Researcher: The target is small ribosomal subunit protein uS2c (rps2) from Bigelowiella natans: MNFELKNFNTIRINKNQTILIKTTNLENSSKEDTYQFILKMLKAGVHFGHKIKKWNPKMSPFIYQKLQGIHIIDIIQSYTYLKKACKLVYSKSLTDNYNTFLFVGTKKQSPIPNSIFYHASRCNSFYINNKWLSGMLTNWENTTRSINTLKYLKVYQKTNMFSKLSMKTHSIIDKKKNRLEKYFGGIQNMTSLPSTVILVGQHNEITASKECRKLGINNITILDTDCNPEFVDLFIPANDDSSSSLNLILGELQVAINIGRQKFCENLKTWKNSSSILKQI

The starting nanobody, numbered sequentially along its chain, is: EVQLVESGGGLVQPGGSLRLSCAASGFTFSDDYMAWYRQAPGKGRELVAGIYSDDSTSYADSVKGRFTISRDNAKNTLYLQMNSLRPEDTAVYYCARDDYTWGSYRYTDHWGQGTLVTVSS

Modeller: All structures and outcomes here are computed, not measured in an experiment.

Researcher: Give me a call on D32N/D99T in the binder: keep, cut, or indifferent?

Modeller: Cut; predicted binding worsens sharply. Binder Asp32 in CDR1 and Asp99 in CDR3 both form salt bridges with target Lys87, and this mutant neutralizes both. It has no reliably modelled pose, so its new contacts are unknown. Stripping that much negative charge from around the lysine may be the problem, but neither edit can be blamed alone.

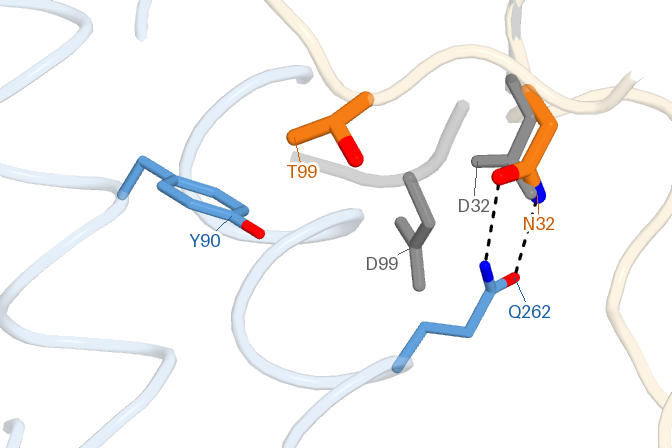
D32N/D99T near target Tyr90 and Gln262, with the old binder laid onto the new pose, old side chains gray, new ones orange and target residues blue. Each close-up shows one of several predicted models, with close polar atoms joined by dashes; only those that persist from model to model count as bonds in the text.

Researcher: What does D32A alone do to the binder's affinity for the target?

Modeller: Raises it, in the prediction, and this becomes the working design. Alanine gives up the salt bridge and makes no lasting contact, while binder Tyr100 gains a backbone hydrogen bond to target Lys87. The charge at position 32 is dispensable, perhaps because removing it lets CDR3 settle against that lysine.

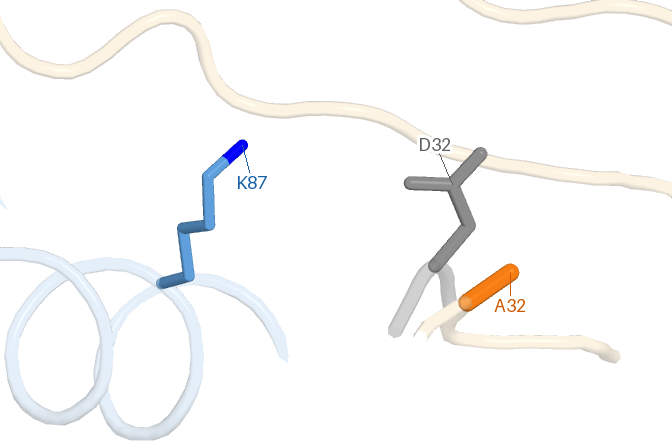
D32A beside target Lys87.

Researcher: Any binding benefit from A32N/R97A?

Modeller: None. It's a predicted liability, so we drop it. Binder Asn32 only grazes target Lys87, and position 97 in CDR3 has no stable contact as arginine or alanine. Yet the pose moves: binder Asp99 loses its salt bridge to target Lys87, and binder Tyr100 loses its hydrogen bond to that lysine and its packing against target Cys86. Arg97 may support the binder's loop from within, though it isn't changed alone.

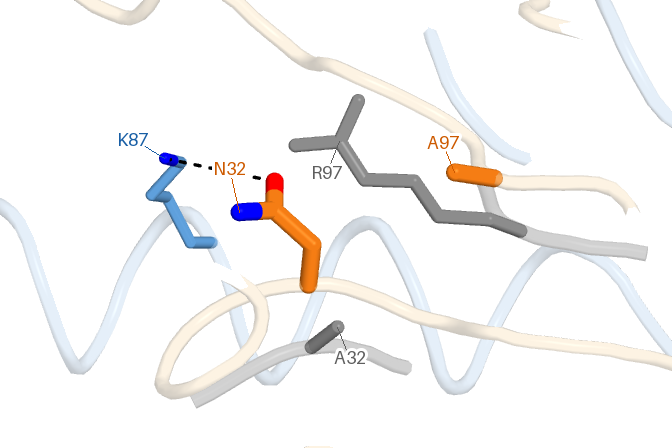
A32N/R97A with target Lys87.

Researcher: Keep, cut, or indifferent on A32N/T101V?

Modeller: Indifferent; predicted binding is flat, and the working design stays. Neither position holds the target before or after. Elsewhere, binder Gly103 gains a backbone hydrogen bond to target Lys22, and binder Tyr105 meets target Phe8 and Lys22, to no net advantage. Since Asn32 is tolerated here, R97A looks the likelier cause of the previous loss.

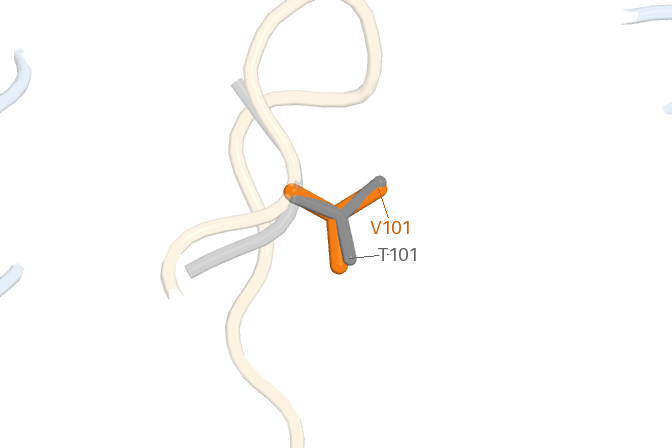
T101V, with no target residue near enough to draw.

Researcher: What does A32N/T108E do to affinity?

Modeller: Nothing meaningful; computed affinity holds steady, so neither edit is retained. The glutamate at CDR3 position 108 finds no partner, like the threonine before it, and binder Asn32 just brushes target Lys87. That lysine trades its contacts with binder Tyr100 for a backbone hydrogen bond with binder Asp31. Binder Tyr105 swaps packing against target Glu252 for Phe8 and Thr23. These exchanges appear to balance.

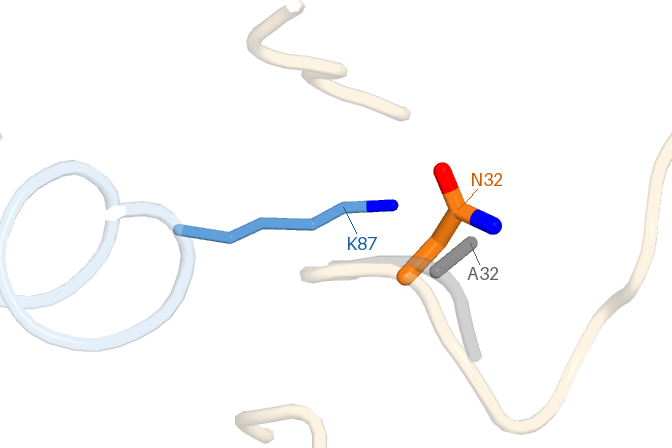
A32N beside target Lys87.

Researcher: Any binding benefit from A32N/T101K/R106E?

Modeller: No predicted benefit, no harm, and the working design is unchanged. Adding a positive charge at binder position 101 and reversing the one at 106 probably matters little because these CDR3 sites, like position 32, don't engage the target in either form. Framework Arg45 and Glu46 pick up contacts with target Asn273, without a net gain.

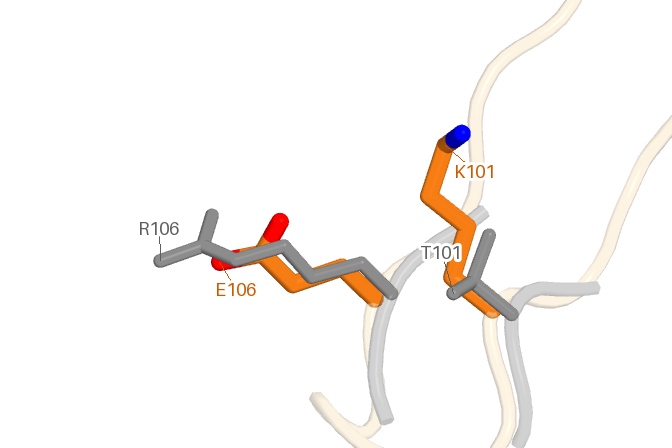
T101K/R106E, with no target residue close enough to show.

Researcher: Give me a call on S53M/S56L/Y107E.

Modeller: Cut; predicted binding is far worse, and the mutant can't be placed with confidence. In the working design's CDR2, Ser53 lightly touches target Leu88 and Ser56 hydrogen-bonds to target Lys92. In CDR3, Tyr107 lies against target Tyr90, Ile259 and Lys263 and hydrogen-bonds to Glu266. Leucine's side chain cannot replace serine's hydrogen bond, while glutamate removes the ring and could repel target Glu266. Either could contribute, as could the bulkier methionine.

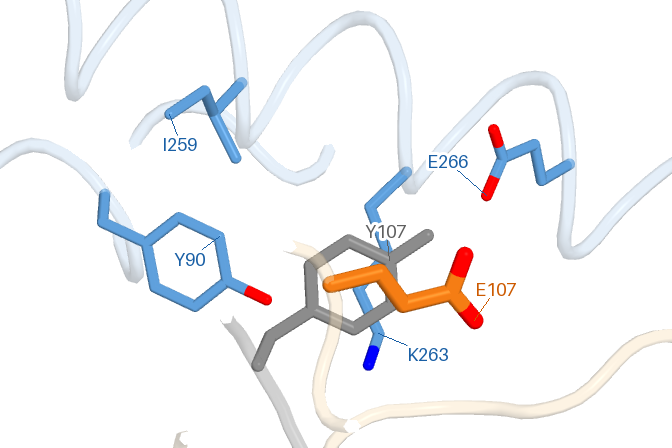
Y107E with target Tyr90, Ile259, Lys263 and Glu266.

Researcher: How does A32N/S58H/T101E/Y105H affect affinity?

Modeller: It raises modelled affinity slightly, and all four edits enter the working design. In CDR2, His58 reaches target Thr95, where serine had no contact, and in the shifted pose binder Tyr52 hydrogen-bonds to the same threonine. Binder His105 preserves tyrosine's hydrogen bond to target Glu252 and its contact with Val255, but the smaller ring loses packing against Glu252 and Ile259. Binder positions 32 and 101 remain unengaged. The hold on target Thr95 plausibly helps, though no edit is isolated.

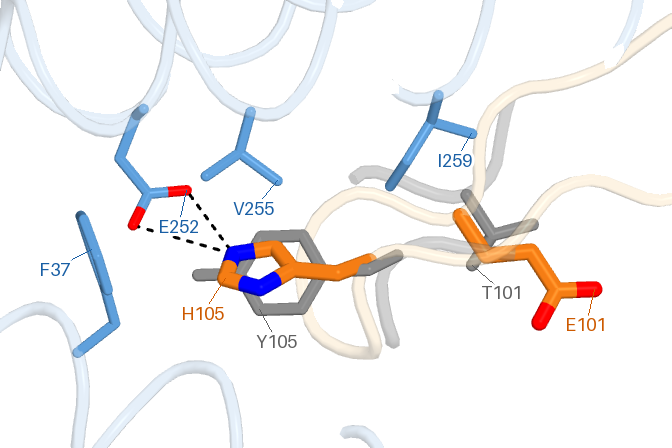
T101E/Y105H with target Phe37, Glu252, Val255 and Ile259.

Researcher: Any benefit from Y52T/H58Y/Y100W?

Modeller: None. It's a large predicted liability, with no trustworthy pose, and we discard it. Binder Tyr52 normally rests on target Ser91 and Lys92 and, along with binder His58, holds target Thr95. Binder Tyr100 fits among target Cys86, Lys87, Tyr90, Ala256 and Ile259, spanning two helical stretches. Threonine may be too short to replace a ring and tryptophan too large for that space, but their effects can't be separated from each other or from H58Y.

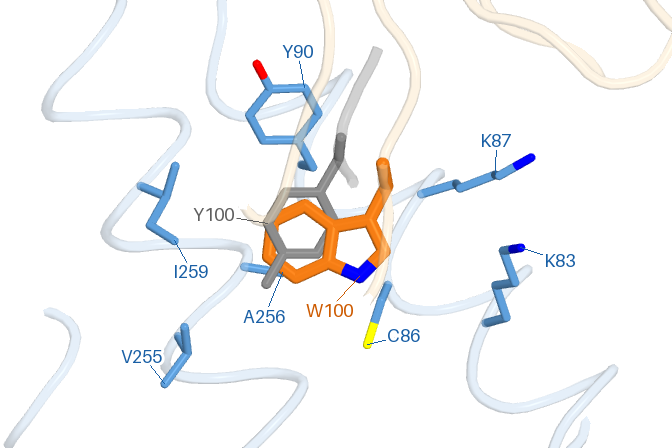
Y100W among target Lys83, Cys86, Lys87, Tyr90, Val255, Ala256 and Ile259.

Researcher: Keep, cut, or indifferent on G50A/S53N/S56D?

Modeller: Cut; binding is expected to worsen. All three sit in CDR2. Asp56 loses serine's hydrogen bond to target Lys92 and merely skims Leu88, so an acid near a lysine doesn't guarantee a salt bridge. Binder Asn53 loses serine's faint contact with target Leu88, and binder Ala50 just reaches target Ser91. The pose shifts, and despite new contacts at target Lys87 and Asn267, binder Tyr33, Tyr37 and Tyr52 come away from target Leu94, Trp271 and Ser91, respectively. That lost aromatic packing may explain part of the cost.

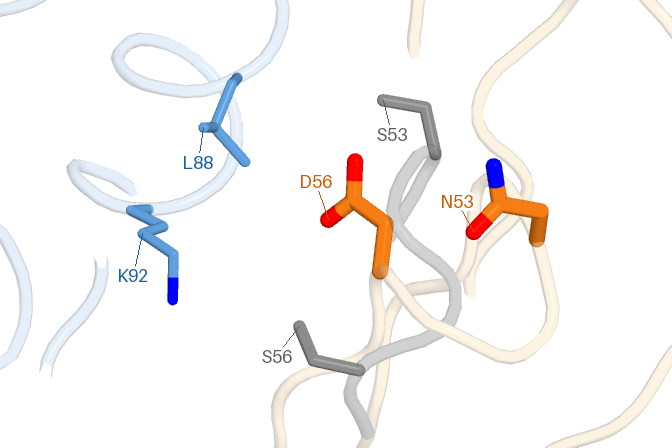
S53N/S56D with target Leu88 and Lys92.

Researcher: What does H105Y/Y107R do to affinity?

Modeller: Nothing meaningful; predicted affinity is level, so the working design stands. Binder Arg107 keeps tyrosine's packing against target Tyr90, Ile259 and Lys263 and forms a salt bridge with Glu266, but repulsion from nearby Lys263 may offset that. Binder Tyr105 retains the hydrogen bond to target Glu252 and regains packing there. As the pose moves, binder Tyr37 and Tyr100 lose their packing against target Trp271 and Lys87, respectively.

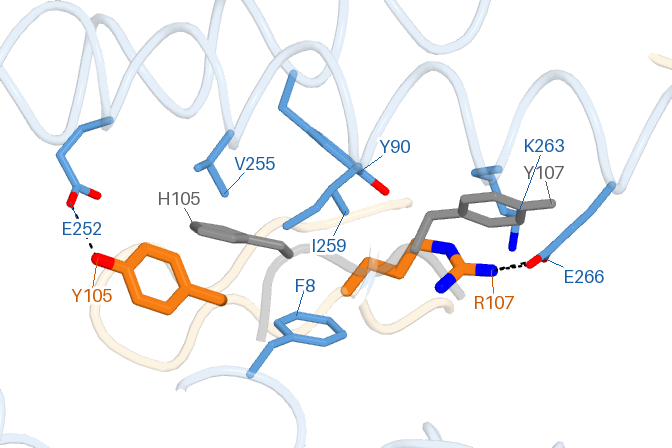
H105Y/Y107R with target Phe8, Tyr90, Glu252, Val255, Ile259, Lys263 and Glu266.

Researcher: Any binding benefit from G50A/S53H/H58S?

Modeller: None; modelled binding weakens, and the edits are dropped. Binder His53 lies against target Lys84, Lys87 and Leu88, reaching further than serine, while binder Ala50 finds no partner. But binder Ser58 no longer reaches target Thr95. In the altered pose, binder Tyr52 loses its hydrogen bond to that threonine, and binder Asp54 its salt bridge to target Lys92. The new packing apparently cannot repay those losses.

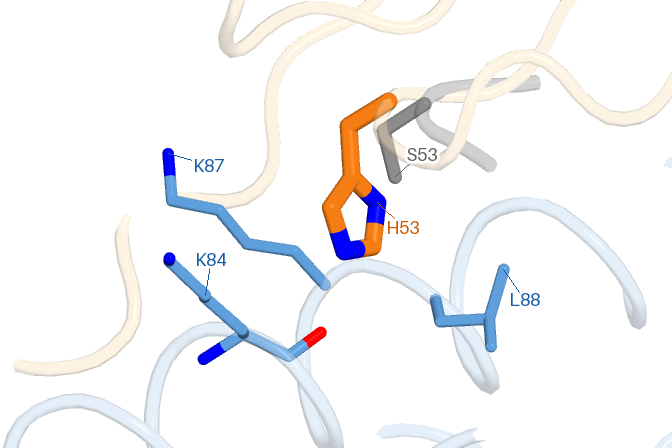
S53H with target Lys84, Lys87 and Leu88.

Researcher: Your call on S30D/G50A/S53N/G103L/S104T?

Modeller: Keep; predicted binding improves, making this the working design. In CDR3, Gly103 had no stable contact, whereas leucine nestles against target Asp33, Thr34, Phe37 and Tyr79, a partly aromatic patch suited to a hydrophobic side chain. Binder Asn53 goes beyond serine's light touch, hydrogen-bonding to the backbone of target Lys84 and packing against Lys87 and Leu88. Binder Ala50 and Thr104 newly graze target Thr95 and Asp33, respectively, while position 30 in CDR1 stays unengaged.

The pose shifts too. Binder Leu47 meets target Thr95 and binder His105 meets target Ile259, while binder Asp54 loses its salt bridge and Tyr100 its backbone hydrogen bond. Leu103 is an attractive explanation, but it isn't isolated. G50A/S53N also appeared in a weaker mutant alongside S56D, so the accompanying edits matter.

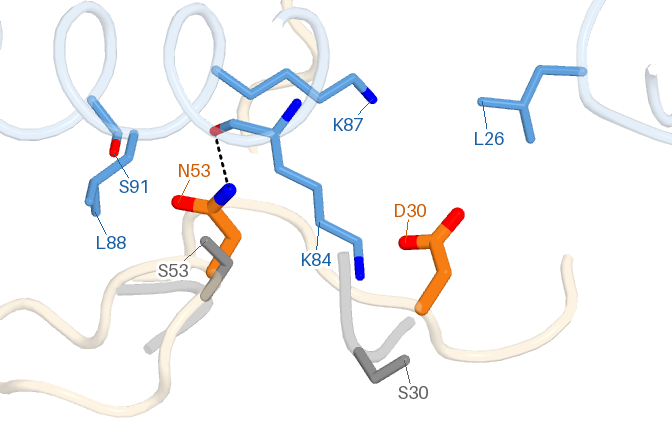
S30D/S53N with target Leu26, Lys84, Lys87, Leu88 and Ser91.

Researcher: What does D99E do to affinity?

Modeller: Nothing meaningful; computed affinity holds steady, and Asp99 stays. In this working design, that CDR3 residue has no persistent target contact, and the longer glutamate gains none. Binder Asn53 loses its contacts, while binder Asp31 gains a salt bridge and backbone hydrogen bond with target Lys87, and binder His58 meets target Asp96. The changes seem to cancel.

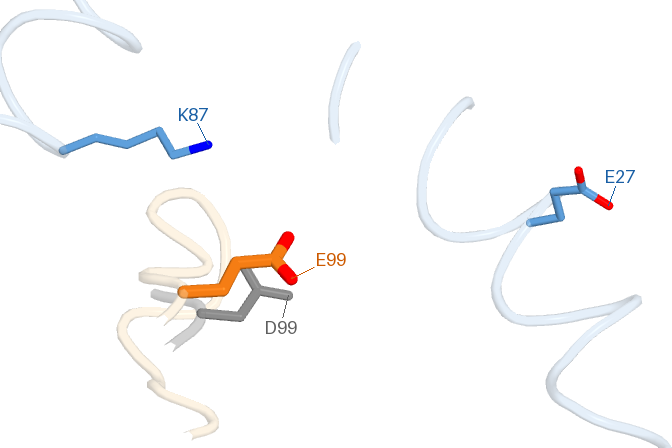
D99E with target Glu27 and Lys87.

Researcher: Which design comes out best overall?

Modeller: The one carrying S30D/D32N/G50A/S53N/S58H/T101E/G103L/S104T/Y105H. It is predicted to bind far better than the start, with a confidently modelled interface: EVQLVESGGGLVQPGGSLRLSCAASGFTFDDNYMAWYRQAPGKGRELVAAIYNDDSTHYADSVKGRFTISRDNAKNTLYLQMNSLRPEDTAVYYCARDDYEWLTHRYTDHWGQGTLVTVSS

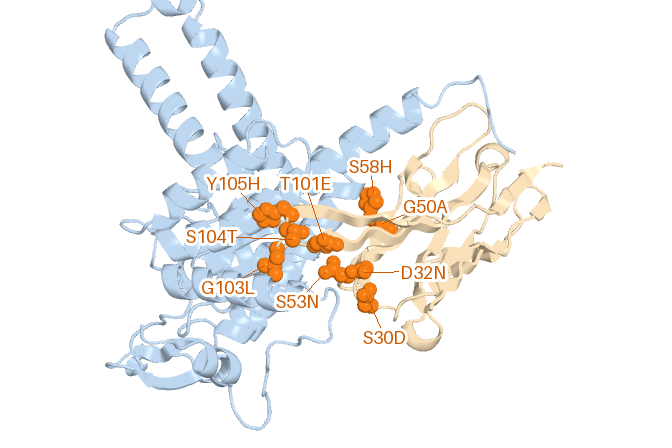
The whole final complex, with the target pale blue, the binder pale orange and side chains that differ from the start as orange spheres.

Researcher: So what does this target want from a binder?

Modeller: The predictions favor aromatic and hydrophobic CDR3 side chains against its helices: binder Tyr100 and Tyr107 around target Tyr90 and Ile259, and binder Trp102 and Leu103 on target Phe37 and Tyr79. Polar partners accompany them, with binder Asp98, His105 and Asp109 engaging target Tyr90, Glu252 and Lys263, respectively. They also favor rings at binder positions 33, 52 and 58 around target Thr95, and room for a small polar residue at 53. Framework Tyr37, Arg45 and Trp111 cover target Trp271. Several of these positions are never edited, so their roles rest on modelled contacts alone.

New charges at binder positions 101, 106 and 108 show no clear benefit. Avoid the combinations that remove Arg97, neutralize Asp32 and Asp99 together, replace Ser56, shrink Tyr52 or His58, enlarge Tyr100 or put an acid at 107. Each is predicted to weaken binding, though every one of those warnings comes from a mutant with several edits.